# Substitutions in a nanobody against a regulator of ribonuclease activity B domain

The target is the regulator of ribonuclease activity B domain-containing protein from Cellulomonas sp. WB94.

Target sequence: MEVGAVCPRLRPVDLESLVDQQRQKTAETWSVLLDHGLREGSPLDVETFFFADDEAAAVSLVEALAAEGTTATTESFQAKAGLFRKKTVWAVQADSALPVASLAVLADLTEAMVRQAARAGAVYDGWGAQIPES

Starting nanobody, numbered sequentially along the chain: QVKLQQSGGGLVQPGGSLRLSCAASESIRNFYLMGWYRQAPGNQRELVATILDDGNRLYADSVKGRFTISRDNAKNTVYLQMNNLEPGDTAVYYCNLESREDEEGDEDYWGQGTQVTVSS

In silico complex, binder last:
């Protein structure tokens, strides 16, 4: 079994670097959305993904998101932790309905979600959205 | 030259599930976009799902909640889990990996396609 059932908290410099990186990746994803026909300013439903190695972190994240009006759920599953070993991991998914989508709104959402994960001791794992049908 | 080996297609009844795999001959960390397209007879090839190198995921509206794209960097493989399949999902499915390019433009690589048939 691999030691590290709890994700270490990021140092402040590492967190700011992660925020900057994820904002850049959101800009790249935004460009793909535009390439496939999303119009800036239209509504967009966004799902944000996280995982945690312990239940308390997952529950804390769900509660913190709910306090800000963001619906989130969590499910546990078994993941490999080494040869012949498994550990329980909690997946968290948050749903955000954006009435007006823009790069600025998505980037700010990304930053907020990255910071929420760090505060709860969870790991941010990206976001997803639907591509408009042509 | 990157080679993509697709697997996992077939015939399934409505409501059934299939998992498509696309194994790359080199590290999928080298690719900016990794995704799945499909083409039914008489239609243009359409995007089904894509995952970006940091895990952001995009899905066609027609497959929301039913299909999940994922990757395993250790196995250099991209997956499409397809649940609650409908006859409208019948198509040839293609995996596509697209790398970041220098000033000459993007390079993209396509698998050979696999048939998915959902009986009516």
């Amino acid at each position: 079994m691999e030691v590290g059932a709890v994700c270490p908290r990021l140092r402040p410099v590492d967190l700011e670097s992660l925020v900057d990186q994820q904002r850049q990746k959101t800009a790249e994803t935004w460009s793909v959305l535009l390439d496939h026909g999303l119009r800036e300013g239209s509504p967009l439903d966004v799902e944000t993904f996280f995982f945690a190695d312990d239940e308390a972190a997952a529950v804390s994240l769900v509660e913190a998101l709910a306090a800000e009006g963001t619906t989130a759920t969590t499910e546990s599953f078994q993941a490999k932790a080494g040869l012949f070993r498994k550990k329980t991991v909690w997946a968290v998914q948050a749903d955000s309905a954006l009435p007006v989508a823009s790069l600025a709104v998505l980037a700010d959402l990304t930053e907020a979600m990255v910071r929420q994960a760090a505060r709860a001791g969870a790991v941010y794992d990206g976001w997803g959205a639907q591509i408009p049908e042509s | 030259q990157v080679k993509l080996q697709q697997s996992g297609g077939g015939l399934v009844q409505p409501g059934g599930s299939l998992r498509l795999s696309c194994a790359a001959s080199e590290s999928i960390r080298n690719f900016y976009l990794m995704g799945w397209y499909r083409q039914a007879p008489g239609n243009q090839r359409e995007l089904v799902a894509t995952i970006l190198d940091d895990g952001n995921r995009l899905y066609a509206d027609s497959v929301k909640g039913r299909f999940t794209i994922s990757r395993d960097n250790a196995k250099n493989t991209v997956y499409l889990q397809m649940n609650n399949l409908e006859p409208g999902d019948t198509a040839v499915y293609y995996c596509n990996l697209e790398s970041r390019e220098d000033e000459e433009g993007d390079e993209d690589y396509w698998g050979q396609g696999t048939q998915v048939t959902v009986s009516s």

Every structure and effect on binding described here comes from computation, not experiment.

## R57→W

Following R57→W, the nanobody is predicted to bind more weakly. In CDR2, R57 rests against target F49 and forms a salt bridge with target D125, plus a hydrogen bond to its backbone. Tryptophan contacts target E47, F49 and G128 and keeps the backbone pairing with target W127 and A129, but loses both links to D125. The added packing apparently cannot replace them, and the starting design remains the current lead.

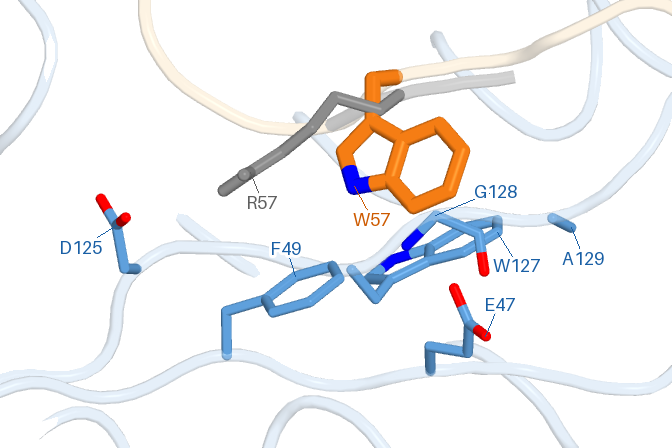
R57→W beside target E47, F49 and D125, with the old side chain gray, the new one orange and target residues blue. The close-ups each come from a single predicted structure, whose polar contacts are dashed; only those that persist from model to model count as bonds in the text.

## Y32→N

For Y32→N, the predicted outcome is essentially no change in affinity. Y32, in CDR1, only grazes target E28, and asparagine makes no lasting contact. The salt bridge from CDR3 residue R100 to E28 also disappears, which suggests it is dispensable here. The substitution is not kept.

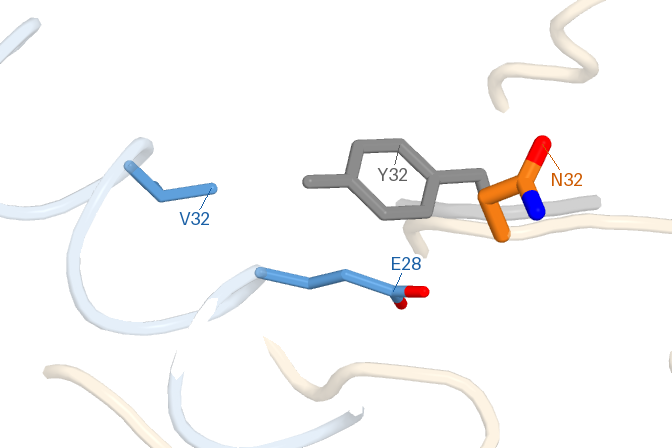
Y32→N with target E28 and V32.

## N56→G

Modeling N56→G suggests that it severely impairs binding. In CDR2, N56 links a target helix to a target strand, packing against T29 and W127 and hydrogen bonding to T29 and the W127 backbone. Glycine has no side chain to span that gap, a plausible cause, although the mutant cannot be placed reliably on the target.

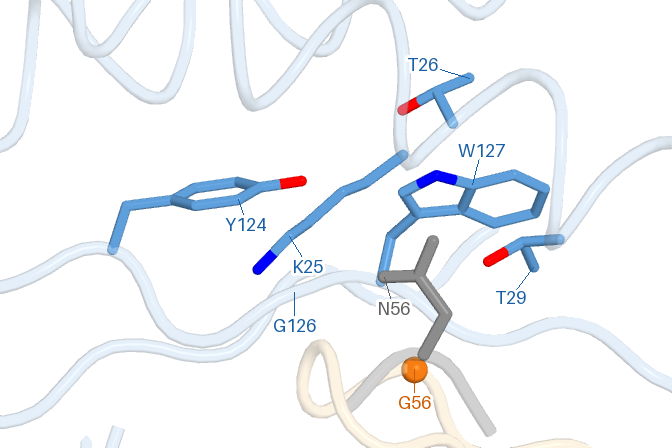
N56→G with target T26, T29, G126 and W127.

## Y32→G

Were the binder to take on Y32→G, the expected result would be weaker binding. As with asparagine, the light touch on target E28 and binder R100's salt bridge both vanish, so contacts do not explain the different outcomes. Glycine may make CDR1 too flexible.

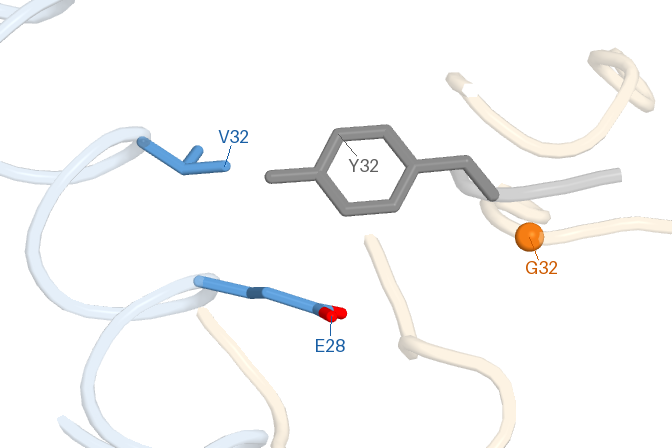
Y32→G with target E28 and V32.

## R57→Y

R57→Y is computed to give a far worse binder, and no dependable complex emerges. Tyrosine cannot reproduce arginine's salt bridge to target D125. With two aromatic replacements faring poorly, charge pairing seems more valuable here than a ring beside target F49.

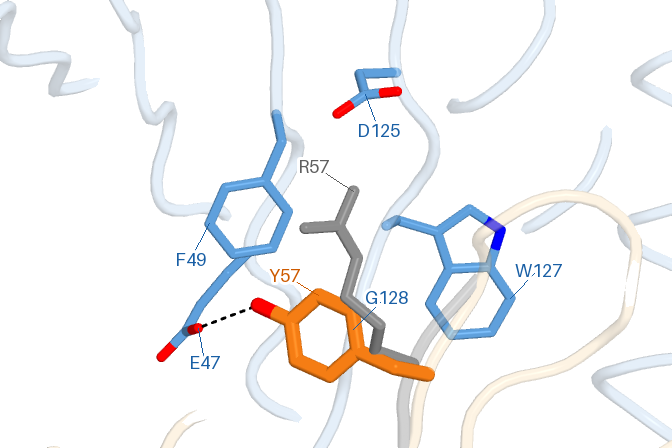
R57→Y with target E47, F49 and D125.

## D54→N/L58→I/Y59→F

After D54→N/L58→I/Y59→F, the binder is expected to bind tighter. All three positions lie in CDR2. N54 still lies against target K25 and adds hydrogen bonds to the K25 backbone and to target T29; its amide can donate hydrogen bonds, which a carboxylate cannot. I58 retains leucine's hydrophobic contacts with target V32, L33 and I131, while dropping T29 and A129. F59 pairs with target A129 and I131 through its backbone, as tyrosine does, so these bonds need no hydroxyl.

Elsewhere, binder Y32 gains contact with target V32, and binder D61 stops packing against target E133. The new hydrogen bonds may help, but no single substitution can take the credit. This mutant becomes the current lead.

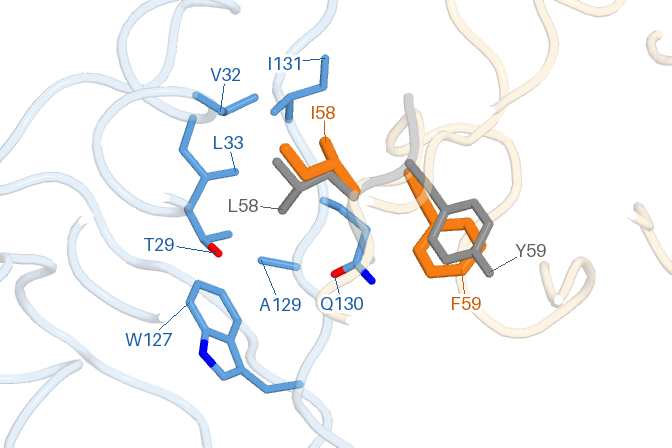
L58→I and Y59→F with target V32, L33, A129 and I131.

## I58→K

Following I58→K, the nanobody is predicted to bind far more weakly than the current lead. The mutant's placement is uncertain, but I58 sits among target V32, L33 and I131. Lysine would probably bury a charge in this nonpolar patch with nothing to balance it.

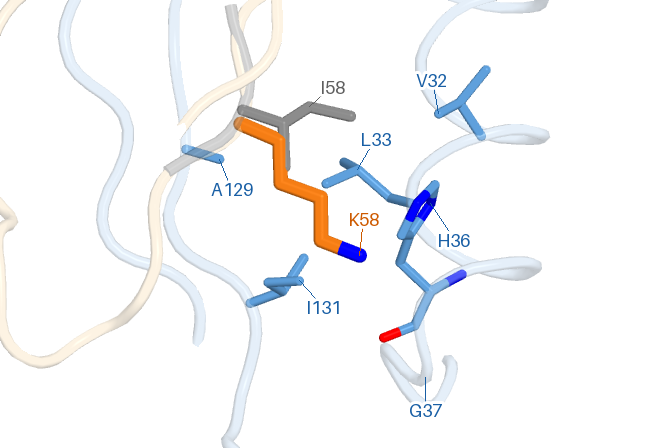
I58→K laid onto the earlier design's pose, with target V32, L33, H36 and I131.

## N56→G/I58→L/F59→Y

For N56→G/I58→L/F59→Y, the predicted outcome is a large loss of affinity, with no trustworthy binding geometry. Two substitutions restore starting residues, while glycine removes the bridge between target T29 and W127. N56→G is a likely contributor, given its effect alone, but the reversions may also cost something.

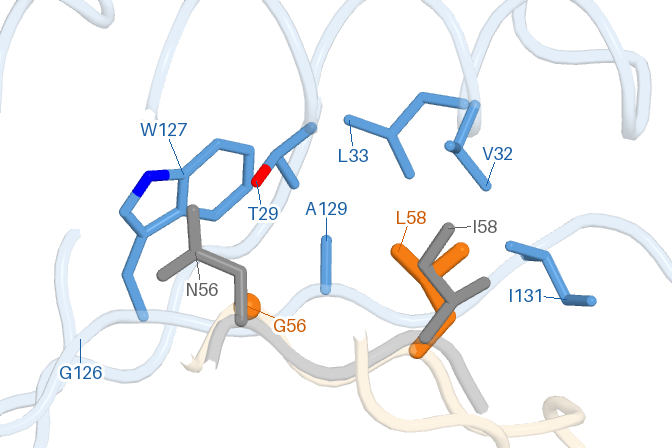
I58→L and N56→G with target T29, V32, L33 and W127.

## I58→F

When I58→F is modeled, it appears to impair binding greatly. Phenylalanine still touches target V32, L33 and I131 and adds T29. However, binder Y32 loses target V32, and binder R100 loses its salt bridge to target E28, although binder D53 is relieved of its closeness to that like charge. The larger ring may shift the binder against the helix, suggesting that shape matters as well as hydrophobicity.

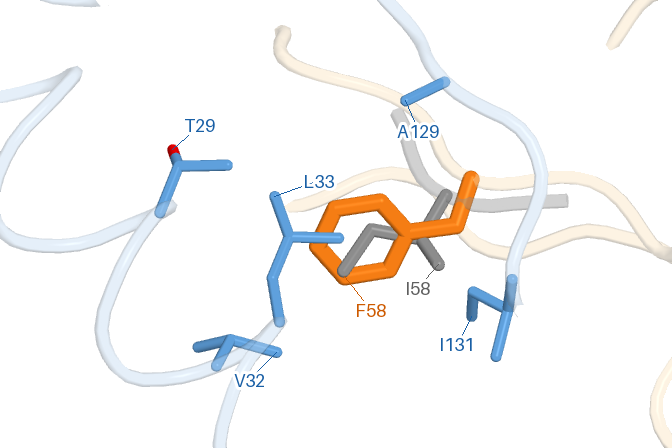
I58→F with target T29, V32, L33 and I131.

## N30→G/I58→L/F59→Y

Were the binder to adopt N30→G/I58→L/F59→Y, the predicted result would be much weaker binding. The contacts offer little explanation. Position 30 in CDR1 has no stable target partner either way, L58 keeps the hydrophobic contacts and adds target T29, and Y59 keeps the backbone pairing. A loosened CDR1 or a poorer fit of the restored residues could be responsible, and this mutant cannot separate them.

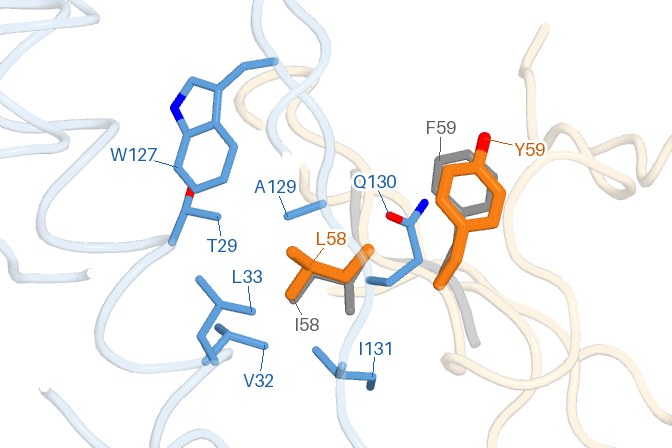
I58→L and F59→Y with target T29, V32, L33, A129 and I131.

## R29→F

R29→F is computed to give a better binder. Neither side chain at this CDR1 position holds a steady contact with the target, so direct interactions do not explain the gain. An effect on loop shape or overall charge is possible. F29 joins N54, I58 and F59 in the current lead.

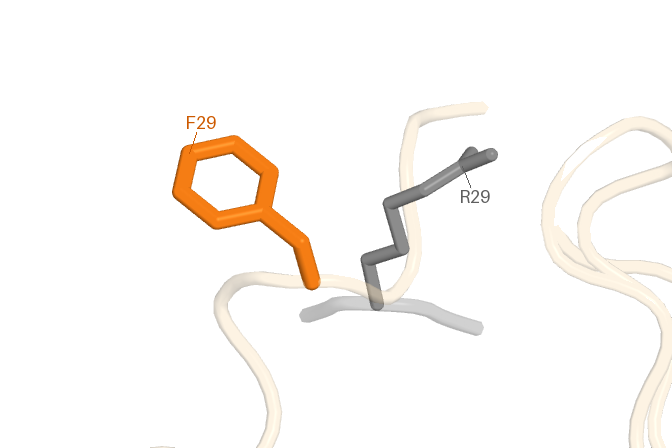
R29→F, with no target residue close enough to draw.

## Y32→F

After Y32→F, the binder is expected to bind about as before. Without the hydroxyl, the ring contacts target E28 as well as V32. Binder L52 gains contact with target V32, and hydrogen bonds form from binder N54 to target E28 and from the binder's S62 backbone to target E133.

Meanwhile, binder L33 loses target V32, binder I58 loses the contact it has with target T29 in the current lead, and binder D72 no longer lies near the like-charged target E2. These shifts seem to cancel out, and Y32 stays.

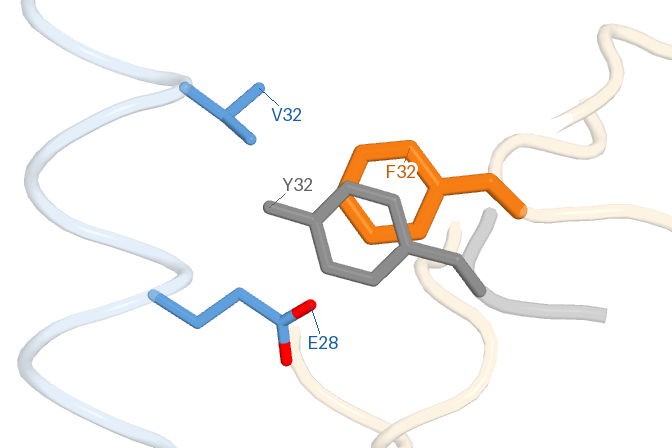
Y32→F with target E28 and V32.

## L52→R/N56→G/I58→Q

Following L52→R/N56→G/I58→Q, predicted binding is far weaker, and the mutant finds no convincing position on the target. In the current lead, L52 lies against target E28 and T29, and I58 against target T29, V32 and L33. Making both CDR2 residues polar while removing N56's bridge probably disrupts the grip on this helix, though the individual costs are unknown.

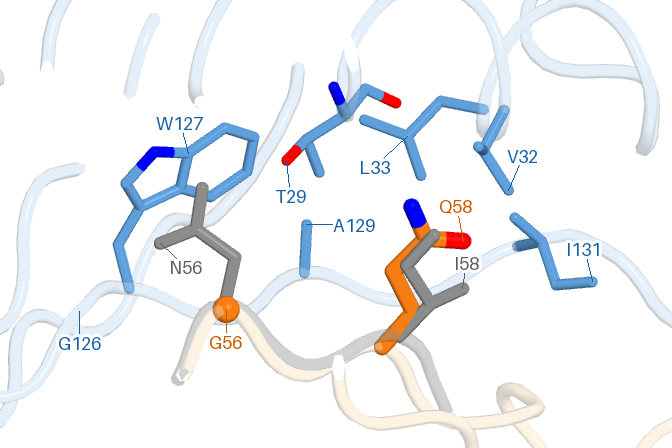
N56→G and I58→Q laid onto the earlier design's pose, with target T29, V32, L33 and W127.

## F31→P

Modeling F31→P suggests that it enhances binding. Neither residue at this CDR1 position engages the target steadily. Elsewhere, binder L33 loses contact with target V32, and binder D53 is no longer near the negative charge of target E28. Proline restricts the backbone and may settle the loop, and reduced repulsion could also help, but the contacts establish neither cause. This mutant becomes the current lead.

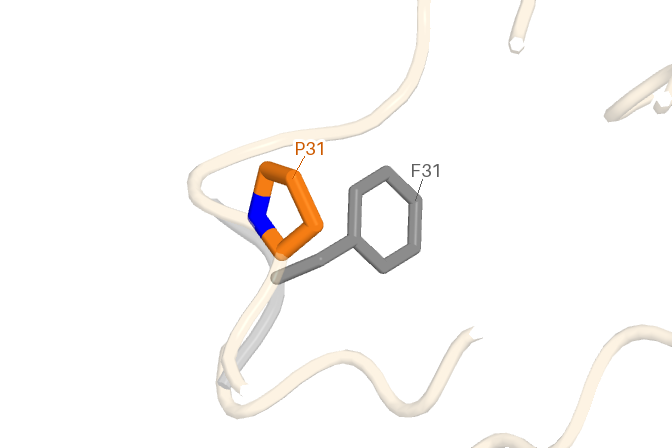
F31→P, with no target residue near enough to show.

## S99→I

Were the binder to take on S99→I, little change in binding would be expected. Neither serine nor isoleucine at this CDR3 position makes a persistent target contact, so the added hydrophobic surface apparently has nothing to bind. S99 stays.

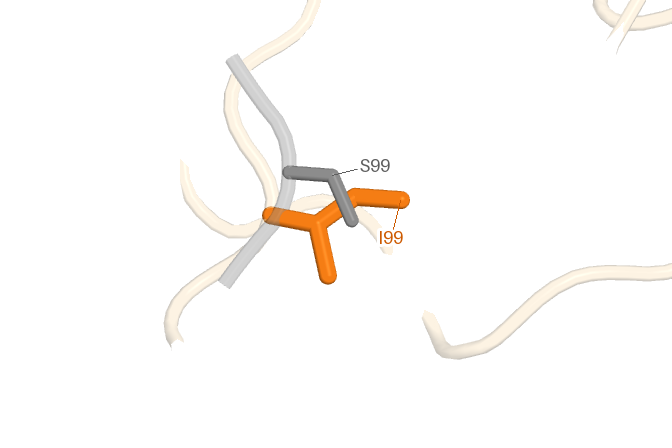
S99→I, with no target residue within drawing distance.

## D102→E

D102→E is computed to be a roughly neutral change. It lengthens a CDR3 side chain by one methylene and preserves its charge, but neither version has a steady partner on the target. The current lead is unchanged.

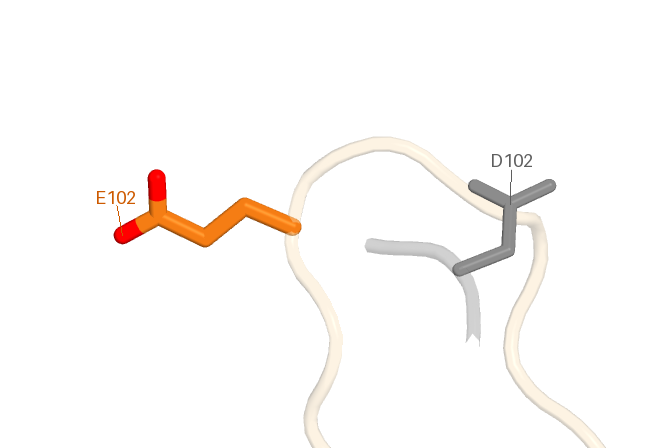
D102→E with the old binder laid onto the new pose and no target residue close enough to draw.

## Y32→K/N56→S/I58→M

After Y32→K/N56→S/I58→M, the binder is predicted to bind far more loosely, and its orientation is unresolved. Lysine replaces a ring that rests on target E28. Serine may be too short to link target T29 and W127, and flexible methionine may fit target V32 and L33 less well than isoleucine. No one substitution can be singled out, and none is kept.

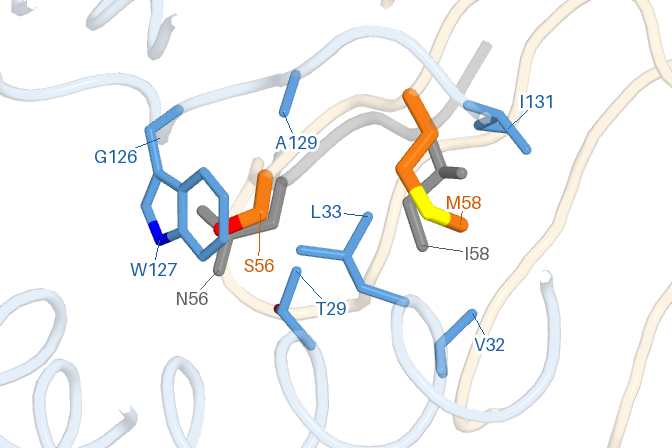
N56→S and I58→M with target T29, V32, L33 and W127.

## R29→F/F31→P/D54→N/L58→I/Y59→F

The best design overall carries these five substitutions. It is predicted to bind far better than the starting nanobody, with a confidently modeled interface.

Final sequence: QVKLQQSGGGLVQPGGSLRLSCAASESIFNPYLMGWYRQAPGNQRELVATILDNGNRIFADSVKGRFTISRDNAKNTVYLQMNNLEPGDTAVYYCNLESREDEEGDEDYWGQGTQVTVSS

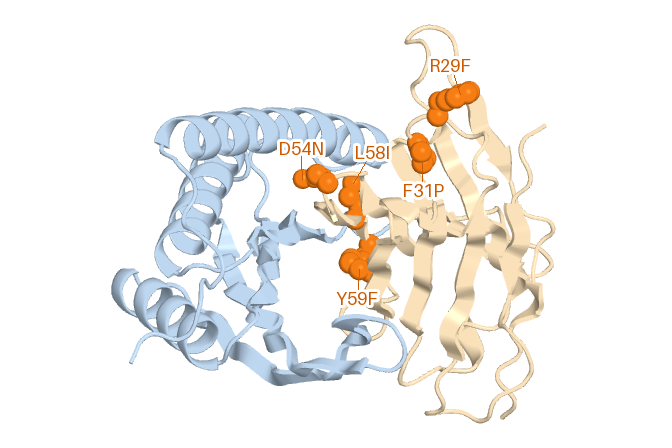
The final complex, with the target pale blue, the binder pale orange and the side chains that differ from the start as orange spheres.

The predictions favor a binder whose CDR2 pairs with a target strand while gripping the adjacent helix. The backbones of binder R57 and F59 hydrogen bond to target W127, A129 and I131. Asparagine is favored at position 56 to bridge target T29 and W127, and arginine at 57 to pair with target D125. Position 58 calls for a medium-sized, branched aliphatic side chain against target V32 and L33, with isoleucine favored in combination with N54 and F59.

Around this core, binder L52 and Y32 cover the helix near target E28, and framework L47 rests on target H36 and I131. Binder N54 hydrogen bonds to target Q22 in the final model, and binder D53, K64 and R100 form salt bridges with target K25, D45 and E28, respectively, though most of these supporting positions are untested on their own. In CDR1, the predictions favor F29 and P31 despite their lack of steady target contact.

They disfavor glycine at binder positions 32 and 56, aromatic replacements for R57, and a positive charge or bulky ring at 58.